Q: The target is small ribosomal subunit protein eS17 from Euryarchaeota: MTVKTTMIKTLAEDLLERYNKEFTLDFENNKKKVEEFTDITSKKIRNMIAGRITRILRVRSKKAPLIRSEFNEV

The starting binder is an antibody Fv: VH: EVQLQQSGVELVRAGSSVKMSCKASGYTFTSHYMNWVKQRPGQGLEWIGYNYPGTGSTTYNEKFKGKTTLTVDKSSNTAYMQLRSLTSEDSAVYFCARVTKINNSLSLQYWGQGTTLTVSS VL: DIQMTQIPSSLSASLGDRVSISCRASQDIKKYLNWYQQKPDGTIKLLIYFASSLNSGVPSRFSGSGSGTDYSLTISNLEQEDIATYFCQQDYTLPLTFGGGTKLEIK

In silico complex, binder last:
């Protein structure tokens, strides 16, 4: 049983909750932001976190229509 | 030893602009957010924004968007803050502060000595 | 934006006393709470980060505690050099926000 997968999920969700406006659908942007916000030295772990953040946001963009998003932005 | 040396006292007229500096030493300038904080006399602290010199990423507190511009010069390890269209509300002490990053914290571990800005009418 | 409420706004105590300063956030900040000391000359130092972690070089008479929305800074065995204004600050989310400050005086 690897703790790594649970840790990646937890960190990705925490970062996205804390810094929602800083993350986008662009994986390259999200890689940069994970490096900026964390003291994680492993590039592999940072990329895994960024990948999960990107996937979460892509799933949310399909479930959260523009009308709903506009109401929530204010 | 990490040191943040800020530029000197500024006395400027309302309506003008000012640019103040924060020279960093003792760490890798490009690897930590540089933050700016405002303190008006008798009032608390307000976060203005930060810049990550390594990527150029800048984020502003919405309250200061349009008032401030944060820039860096990587060759001189110096961060800058420009304030425009100065009013008496801009009279304050301005601090630069470097983030810690420990435990993914954005706590402000090292602070400059502050630059006092006085805006005259 | 997360509002940070600091109580009391000022505090007078005697040398050797144990004092506590309270800081309340308008929402759960999951221990992303820092404490700063501003000396009378205006200089600012980080005391505590992540609710209870002591910054390097800070005397052990300073301690932090709390979770959720409620946090405190405790100073044991109060010394003359502890005359300062103390600020809490959350770094859970942007914008970073500070409490209103607590001015500590020695009577």
């Amino acid at each position: 049983m690897t703790v790594k997968t649970t840790m990646i999920k937890t960190l990705a969700e925490d970062l996205l909750e804390r810094y929602n406006k800083e993350f986008t659908l662009d994986f390259e942007n999200n890689k940069k932001k994970v490096e900026e916000f964390t003291d994680i030295t492993s590039k592999k772990i940072r990329n895994m976190i960024a990948g999960r953040i990107t996937r979460i946001l892509r799933v949310r963009s399909k479930k959260a229509p523009l009308i709903r998003s506009e109401f929530n932005e204010v | 030893e990490v040191q943040l040396q800020q530029s000197g006292v500024e006395l400027v007229r309302a309506g003008s602009s000012v640019k103040m500096s924060c020279k960093a030493s003792g760490y890798t300038f490009t690897s930590h957010y540089m933050n700016w904080v405002k303190q008006r006399p008798g009032q608390g602290l307000e976060w203005i924004g930060y810049n990550y010199p390594g990527t150029g990423s800048t984020t502003y507190n919405e309250k200061f968007k349009g008032k401030t511009t944060l820039t860096v010069d990587k060759s001189s390890n110096t961060a800058y803050m420009q304030l425009r269209s100065l009013t008496s509300e801009d009279s304050a002490v301005y601090f630069c502060a470097r983030v810690t990053k420990i435990n993914n914290s954005l706590s402000l571990q090292y602070w400059g000595q502050g630059t006092t800005l006085t805006v005259s009418s | 934006d997360i509002q940070m409420t600091q109580i009391p706004s000022s505090l007078s105590a005697s040398l050797g006393d144990r004092v506590s300063i309270s800081c309340r956030a308008s929402q759960d900040i999951k221990k992303y709470l820092n404490w700063y000391q501003q000396k009378p000359d205006g200089t600012i130092k980080l005391l505590i980060y992540f609710a209870s972690s002591l910054n390097s070089g800070v005397p052990s008479r300073f301690s932090g505690s709390g979770s959720g929305t409620d946090y405190s800074l405790t100073i044991s065995n109060l010394e003359q050099e502890d005359i300062a204004t103390y600020f809490c600050q959350q770094d859970y989310t942007l914008p970073l926000t500070f409490g209103g400050g607590t001015k500590l005086e020695i009577k």

Where do they meet?

A: At a largely helical target surface that includes Glu17, Arg18, Glu35, Glu36 and Phe37, plus loop residues Tyr19, Thr38 and Asp39. Numbering is sequential along each chain, and residues without a VH or VL label are the target's. All structures, and all judgments that binding rises, falls or holds, are computed rather than measured.

Q: Could VH Y52N with VL D91H/Y92S boost binding?

A: No, predicted binding falls sharply. Originally, VH Tyr52 rests against Glu36, VL Tyr92 against Glu17 and Arg18, and the VL Asp91 backbone hydrogen-bonds to Arg18. Losing both rings may cost packing, but the mutant has no reliable pose.

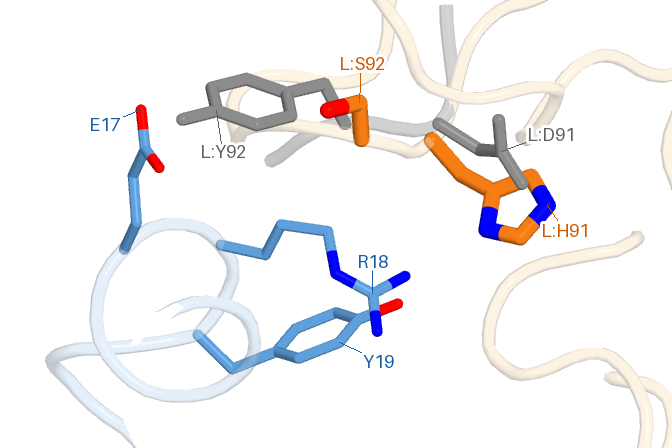
VL D91H/Y92S near Glu17, Arg18 and Tyr19, with old side chains gray, new ones orange and target residues blue. Dashes in these pictures mark polar contacts in a single prediction; a bond that most other predictions lack is treated as absent in the text.

Q: Is VH S57W/K101N with VL Y92Q a favourable change?

A: No, it is predicted to be very unfavourable. VH Ser57 hydrogen-bonds to Glu36, and VH Lys101 to the Glu35 backbone. Tryptophan may crowd the site and asparagine may fall short, though the new contacts are uncertain.

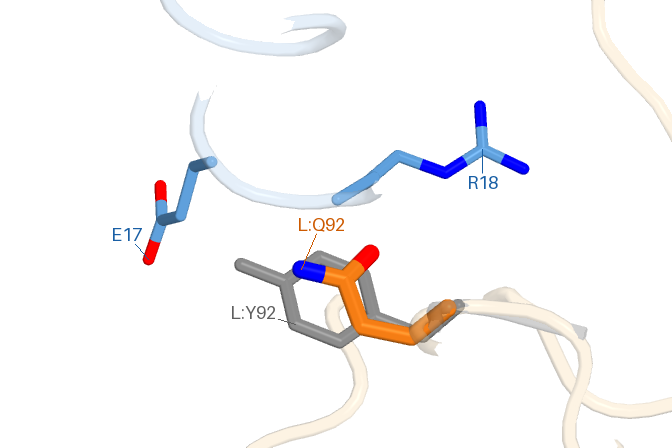
VL Y92Q overlaid on the earlier pose, beside Glu17 and Arg18.

Q: How would VH N104Q with VL Y32G/D91E change the interaction?

A: It is expected to weaken it greatly. VH Asn104 links Arg18, Thr38 and Asp39, while VL Tyr32 lies against Arg18 and hydrogen-bonds to it. Glycine cannot replace that ring, but no dependable pose confirms this as the cause.

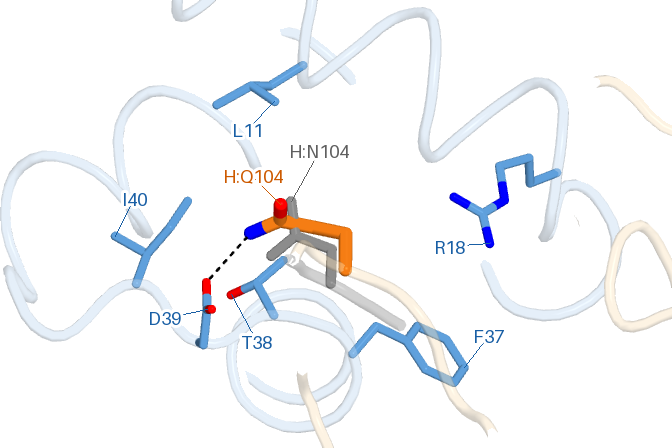
VH N104Q among Leu11, Arg18, Thr38 and Asp39.

Q: Is VH N104W with VL Y92N/L94F a stronger binder than the working design?

A: No, it is predicted to be far weaker, with its placement unresolved. VL Leu94 fits against Tyr19 and Glu22, so added bulk there may hurt, as may losing the VL Tyr92 ring.

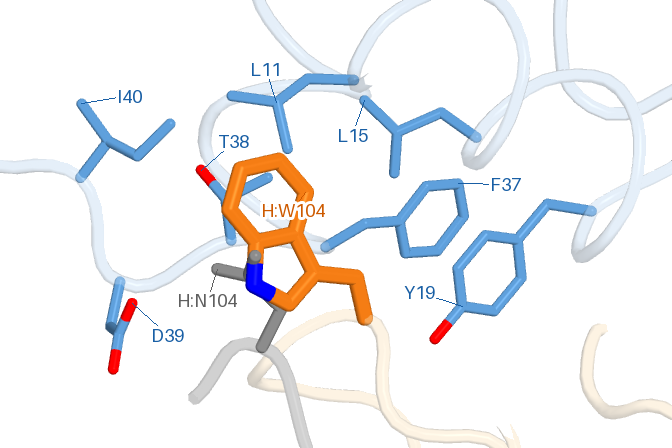
VH N104W among Leu11, Leu15, Tyr19 and Phe37.

Q: True or false: VH T55G/K101R/L106E and the working design bind about equally?

A: False; modelled binding is much worse, with no settled pose. Glycine removes the VH Thr55 hydroxyl beside Glu36. Glutamate replaces VH Leu106, which touches Tyr19, and a charge may suit that spot poorly.

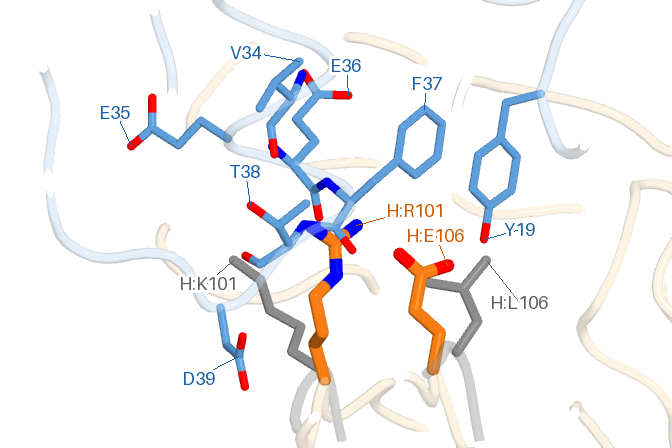
VH K101R/L106E overlaid on the earlier pose, near Tyr19, Glu35 and Thr38.

Q: Could VH S57G/I102F with VL Y92F improve binding?

A: No, it is predicted to reduce binding greatly. It deletes the hydroxyls of VH Ser57 and VL Tyr92, partners of Glu36 and Glu17 respectively, and enlarges VH Ile102, which only grazes Asp39. Without a trustworthy pose, the cause stays open.

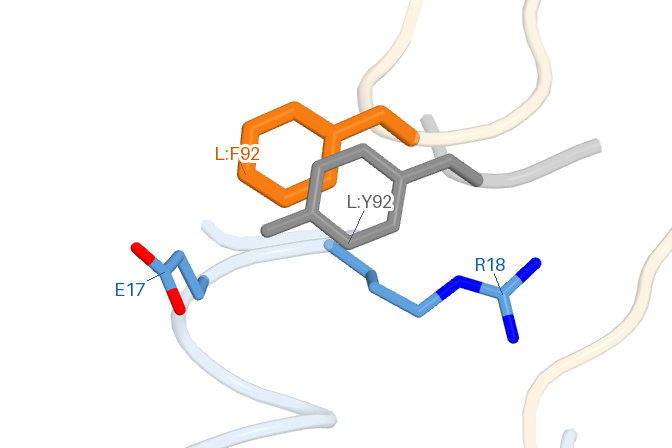
VL Y92F beside Glu17 and Arg18.

Q: Does VH Y52D/L106Q with VL T93A favour binding?

A: No, the prediction is strongly unfavourable, and the pose unclear. Aspartate at VH 52 may repel Glu36, glutamine makes the neighbour of Tyr19 polar, and alanine lacks the hydroxyl that VL Thr93 offers the Arg18 backbone.

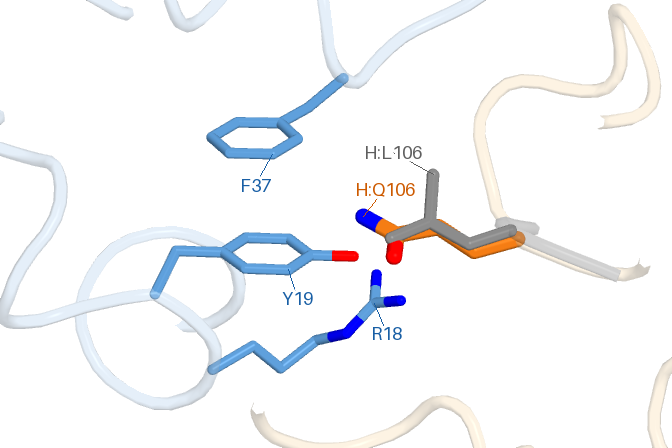
VH L106Q overlaid on the earlier pose, near Arg18, Tyr19 and Phe37.

Q: What would VH N103H/N104Q with VL Y92R do to the interaction?

A: It would leave its predicted strength about level, so the working design stays. VL Arg92 forms a salt bridge with Asp14 and VH Gln104 meets Leu11, but VH His103 has no stable partner. VH Thr55 and VH Ser57 lose their hydrogen bonds to Glu36, and VL Lys30 its salt bridge to Glu17. Gains and losses plausibly cancel.

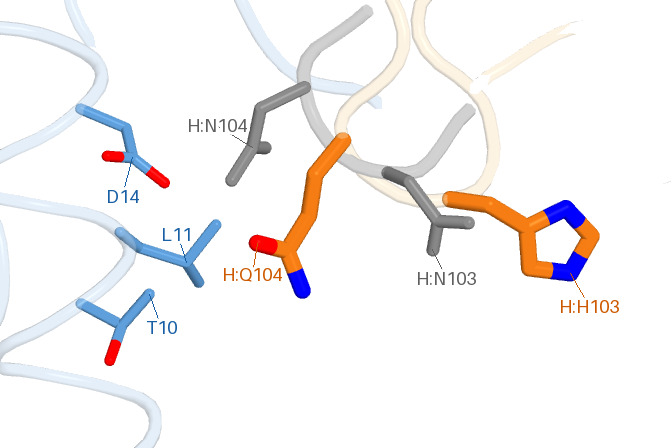
VH N103H/N104Q near Thr10, Leu11 and Asp14, with the old binder overlaid on the new pose.

Q: Does VH K101N with VL Y32D/T93E bind more strongly than the working design?

A: No, far more weakly, by prediction. Acids near Arg18 might seem attractive, but they replace VL Tyr32 and VL Thr93, which already hold it, and Glu17 could repel them. The mutant cannot be placed reliably.

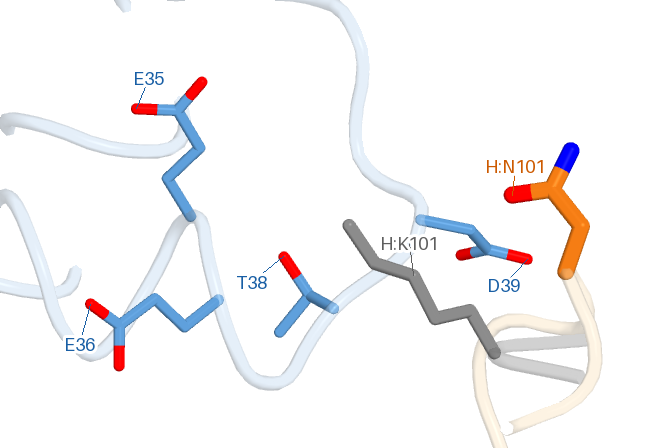
VH K101N overlaid on the earlier pose, near Glu35, Thr38 and Asp39.

Q: True or false: VH I102R with VL K30Y/Y32F binds about as well as the working design?

A: False; it is expected to bind far worse. It gives up the VL Lys30 charge that pairs with Glu17 and the VL Tyr32 hydroxyl beside Arg18. Either loss could matter, though the new arrangement is uncertain.

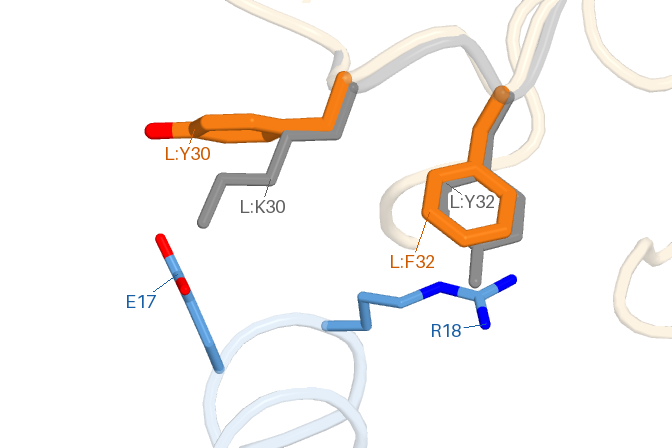
VL K30Y/Y32F overlaid on the earlier pose, beside Glu17 and Arg18.

Q: Could VH Y33F/N104W with VL L94Y boost binding?

A: No, computed binding drops steeply, and no clear pose emerges. VH Tyr33 hydrogen-bonds to Glu36, which a phenylalanine side chain cannot do. Bulkier residues at VH 104 and VL 94 may also crowd the interface.

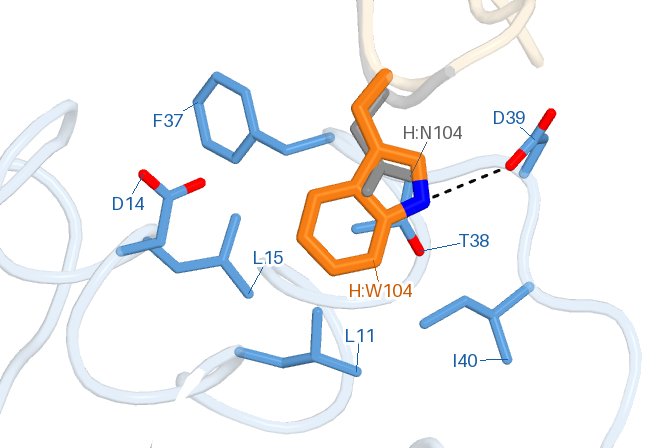
VH N104W among Leu11, Asp14, Phe37 and Asp39.

Q: Is VH Y33Q/T55S with VL D91H favourable?

A: Yes, it is predicted to be highly favourable, and it becomes the working design. VH Gln33 gives up ring packing against Glu36 and Phe37 and hydrogen-bonds to the Glu36 backbone. VH Ser55 still bonds to Glu36 and now touches Lys32, while VL His91 keeps the backbone bond to Arg18.

Nearby, VH Tyr50 gains a hydrogen bond to Glu36, and VH Tyr52 to Glu35, although VH Thr59 releases Glu22 and VH Leu106 leaves Tyr19. The slimmer glutamine may let CDR-H2 settle better, but no substitution can be credited alone.

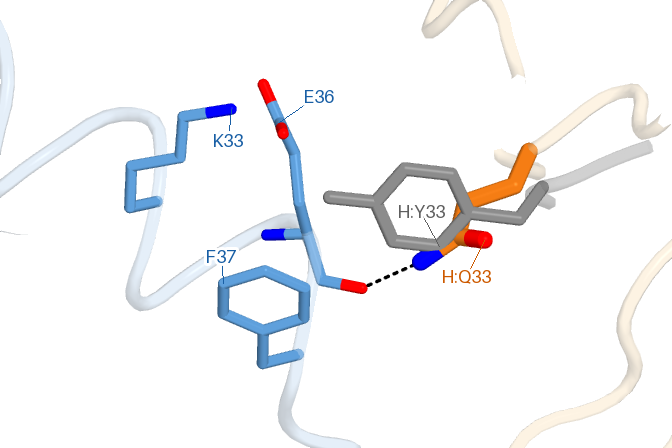
VH Y33Q beside Lys33, Glu36 and Phe37.

Q: How would VH Y50Q/N103G with VL Y92D affect the interaction?

A: It is predicted to weaken it severely, leaving no convincing pose. VH Tyr50 holds Glu36 and Phe37, and the VH Asn103 backbone bonds to Asp39. Lost aromatic packing, a looser loop or an acid facing Glu17 could each contribute.

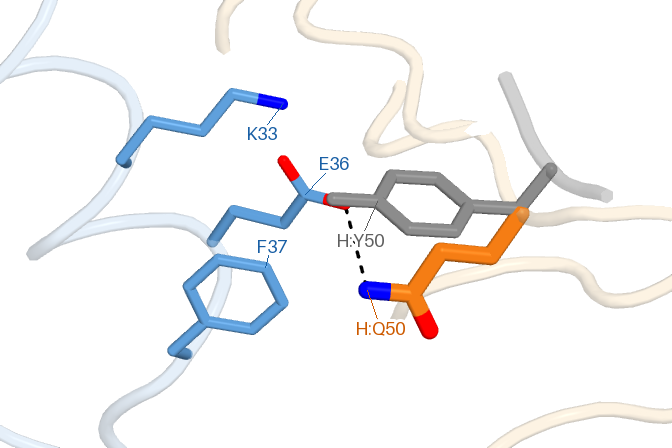
VH Y50Q beside Lys33, Glu36 and Phe37.

Q: Is VH T59Q/K101Y/N103Y stronger than the working design?

A: No, it is modelled as far weaker. VH Gln59 bonds to Glu22 instead of Lys33, and VH Tyr103 loses the bond to Asp39. VH Tyr101 lies along Glu36 to Asp39, exchanging lysine's bonds to the Glu35 and Thr38 backbones for the Glu36 backbone. Broader packing may not repay losing a positive charge on this acidic stretch.

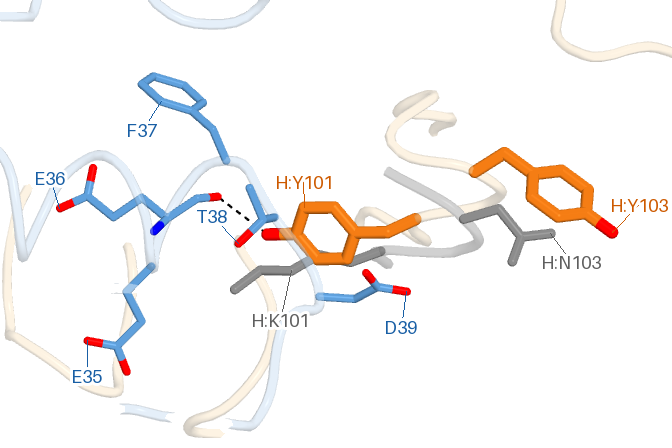
VH K101Y/N103Y along Glu35 to Asp39.

Q: True or false: VH S55T/S57G with VL H91F and the working design bind about equally?

A: False; the mutant is predicted to bind better and becomes the working design. The restored VH Thr55 keeps Lys32 and Glu36 and adds packing against Glu35, perhaps through its methyl group. VH Gly57 loses serine's hydrogen bond and only brushes Glu36. VL Phe91 retains the backbone bond to Arg18, and VH Asn104 regains its own. Which substitution helps is unresolved.

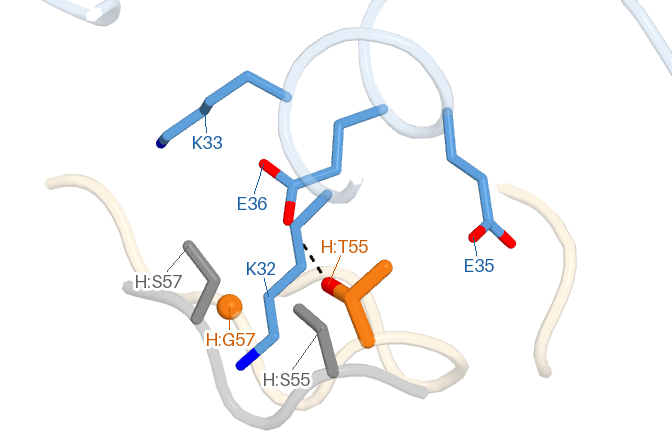
VH S55T/S57G near Lys32, Lys33, Glu35 and Glu36.

Q: Could VH Y50V/Y52L/T55S raise affinity?

A: No, predicted affinity falls sharply. The replaced residues together cover Lys32, Glu35, Glu36 and Phe37. Smaller side chains probably cover less, and valine cannot keep the VH Tyr50 hydrogen bond to Glu36, though the mutant's pose is uncertain.

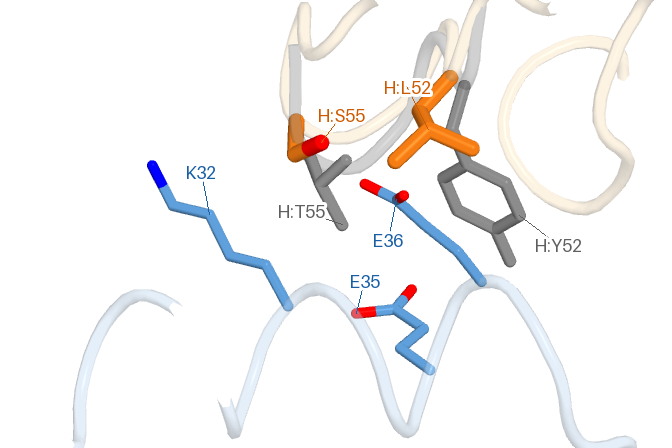
VH Y52L/T55S overlaid on the earlier pose, near Lys32, Glu35 and Glu36.

Q: Which design comes out best overall?

A: The one carrying VH Y33Q/S57G and VL D91F, predicted to bind far better than the start: VH: EVQLQQSGVELVRAGSSVKMSCKASGYTFTSHQMNWVKQRPGQGLEWIGYNYPGTGGTTYNEKFKGKTTLTVDKSSNTAYMQLRSLTSEDSAVYFCARVTKINNSLSLQYWGQGTTLTVSS VL: DIQMTQIPSSLSASLGDRVSISCRASQDIKKYLNWYQQKPDGTIKLLIYFASSLNSGVPSRFSGSGSGTDYSLTISNLEQEDIATYFCQQFYTLPLTFGGGTKLEIK

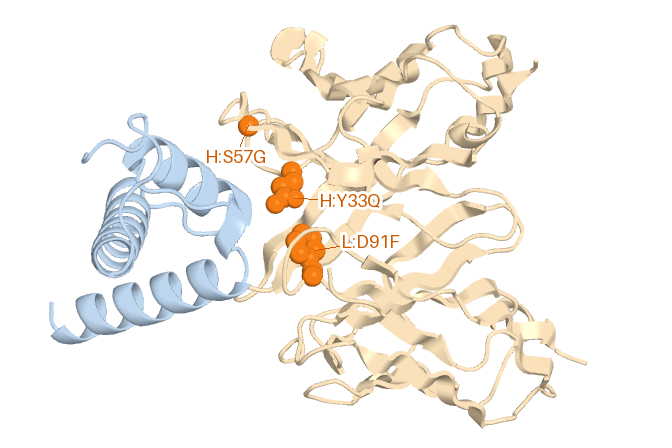
The final complex, with the target pale blue, the binder pale orange, and VH Y33Q/S57G and VL D91F as orange spheres.

Q: What does this target want from a binder?

A: Around Glu35, Glu36 and Phe37, the predictions favour hydrogen-bond donors and aromatic packing: VH Gln33, VH Tyr50, VH Tyr52 and VH Thr55. They also favour leucines at VH 106 and VL 94 against Phe37, and the long, positive VH Lys101 reaching the Glu35 and Thr38 backbones.

Around Glu17 and Arg18, they favour VL Lys30 for the salt bridge, tyrosines at VL 32 and VL 92 against the arginine, and VL Thr93 bonding to its backbone. VL 91 binds through its own backbone and accepts varied side chains, while VH 57 can be glycine.

The predictions discourage acids near the target's glutamates, replacing those lysines or leucines, and stripping the retained tyrosines, although arginine at VL 92 is tolerated in a mutant with rearranged contacts. Every mutant combines substitutions, so these preferences at single positions remain inferences.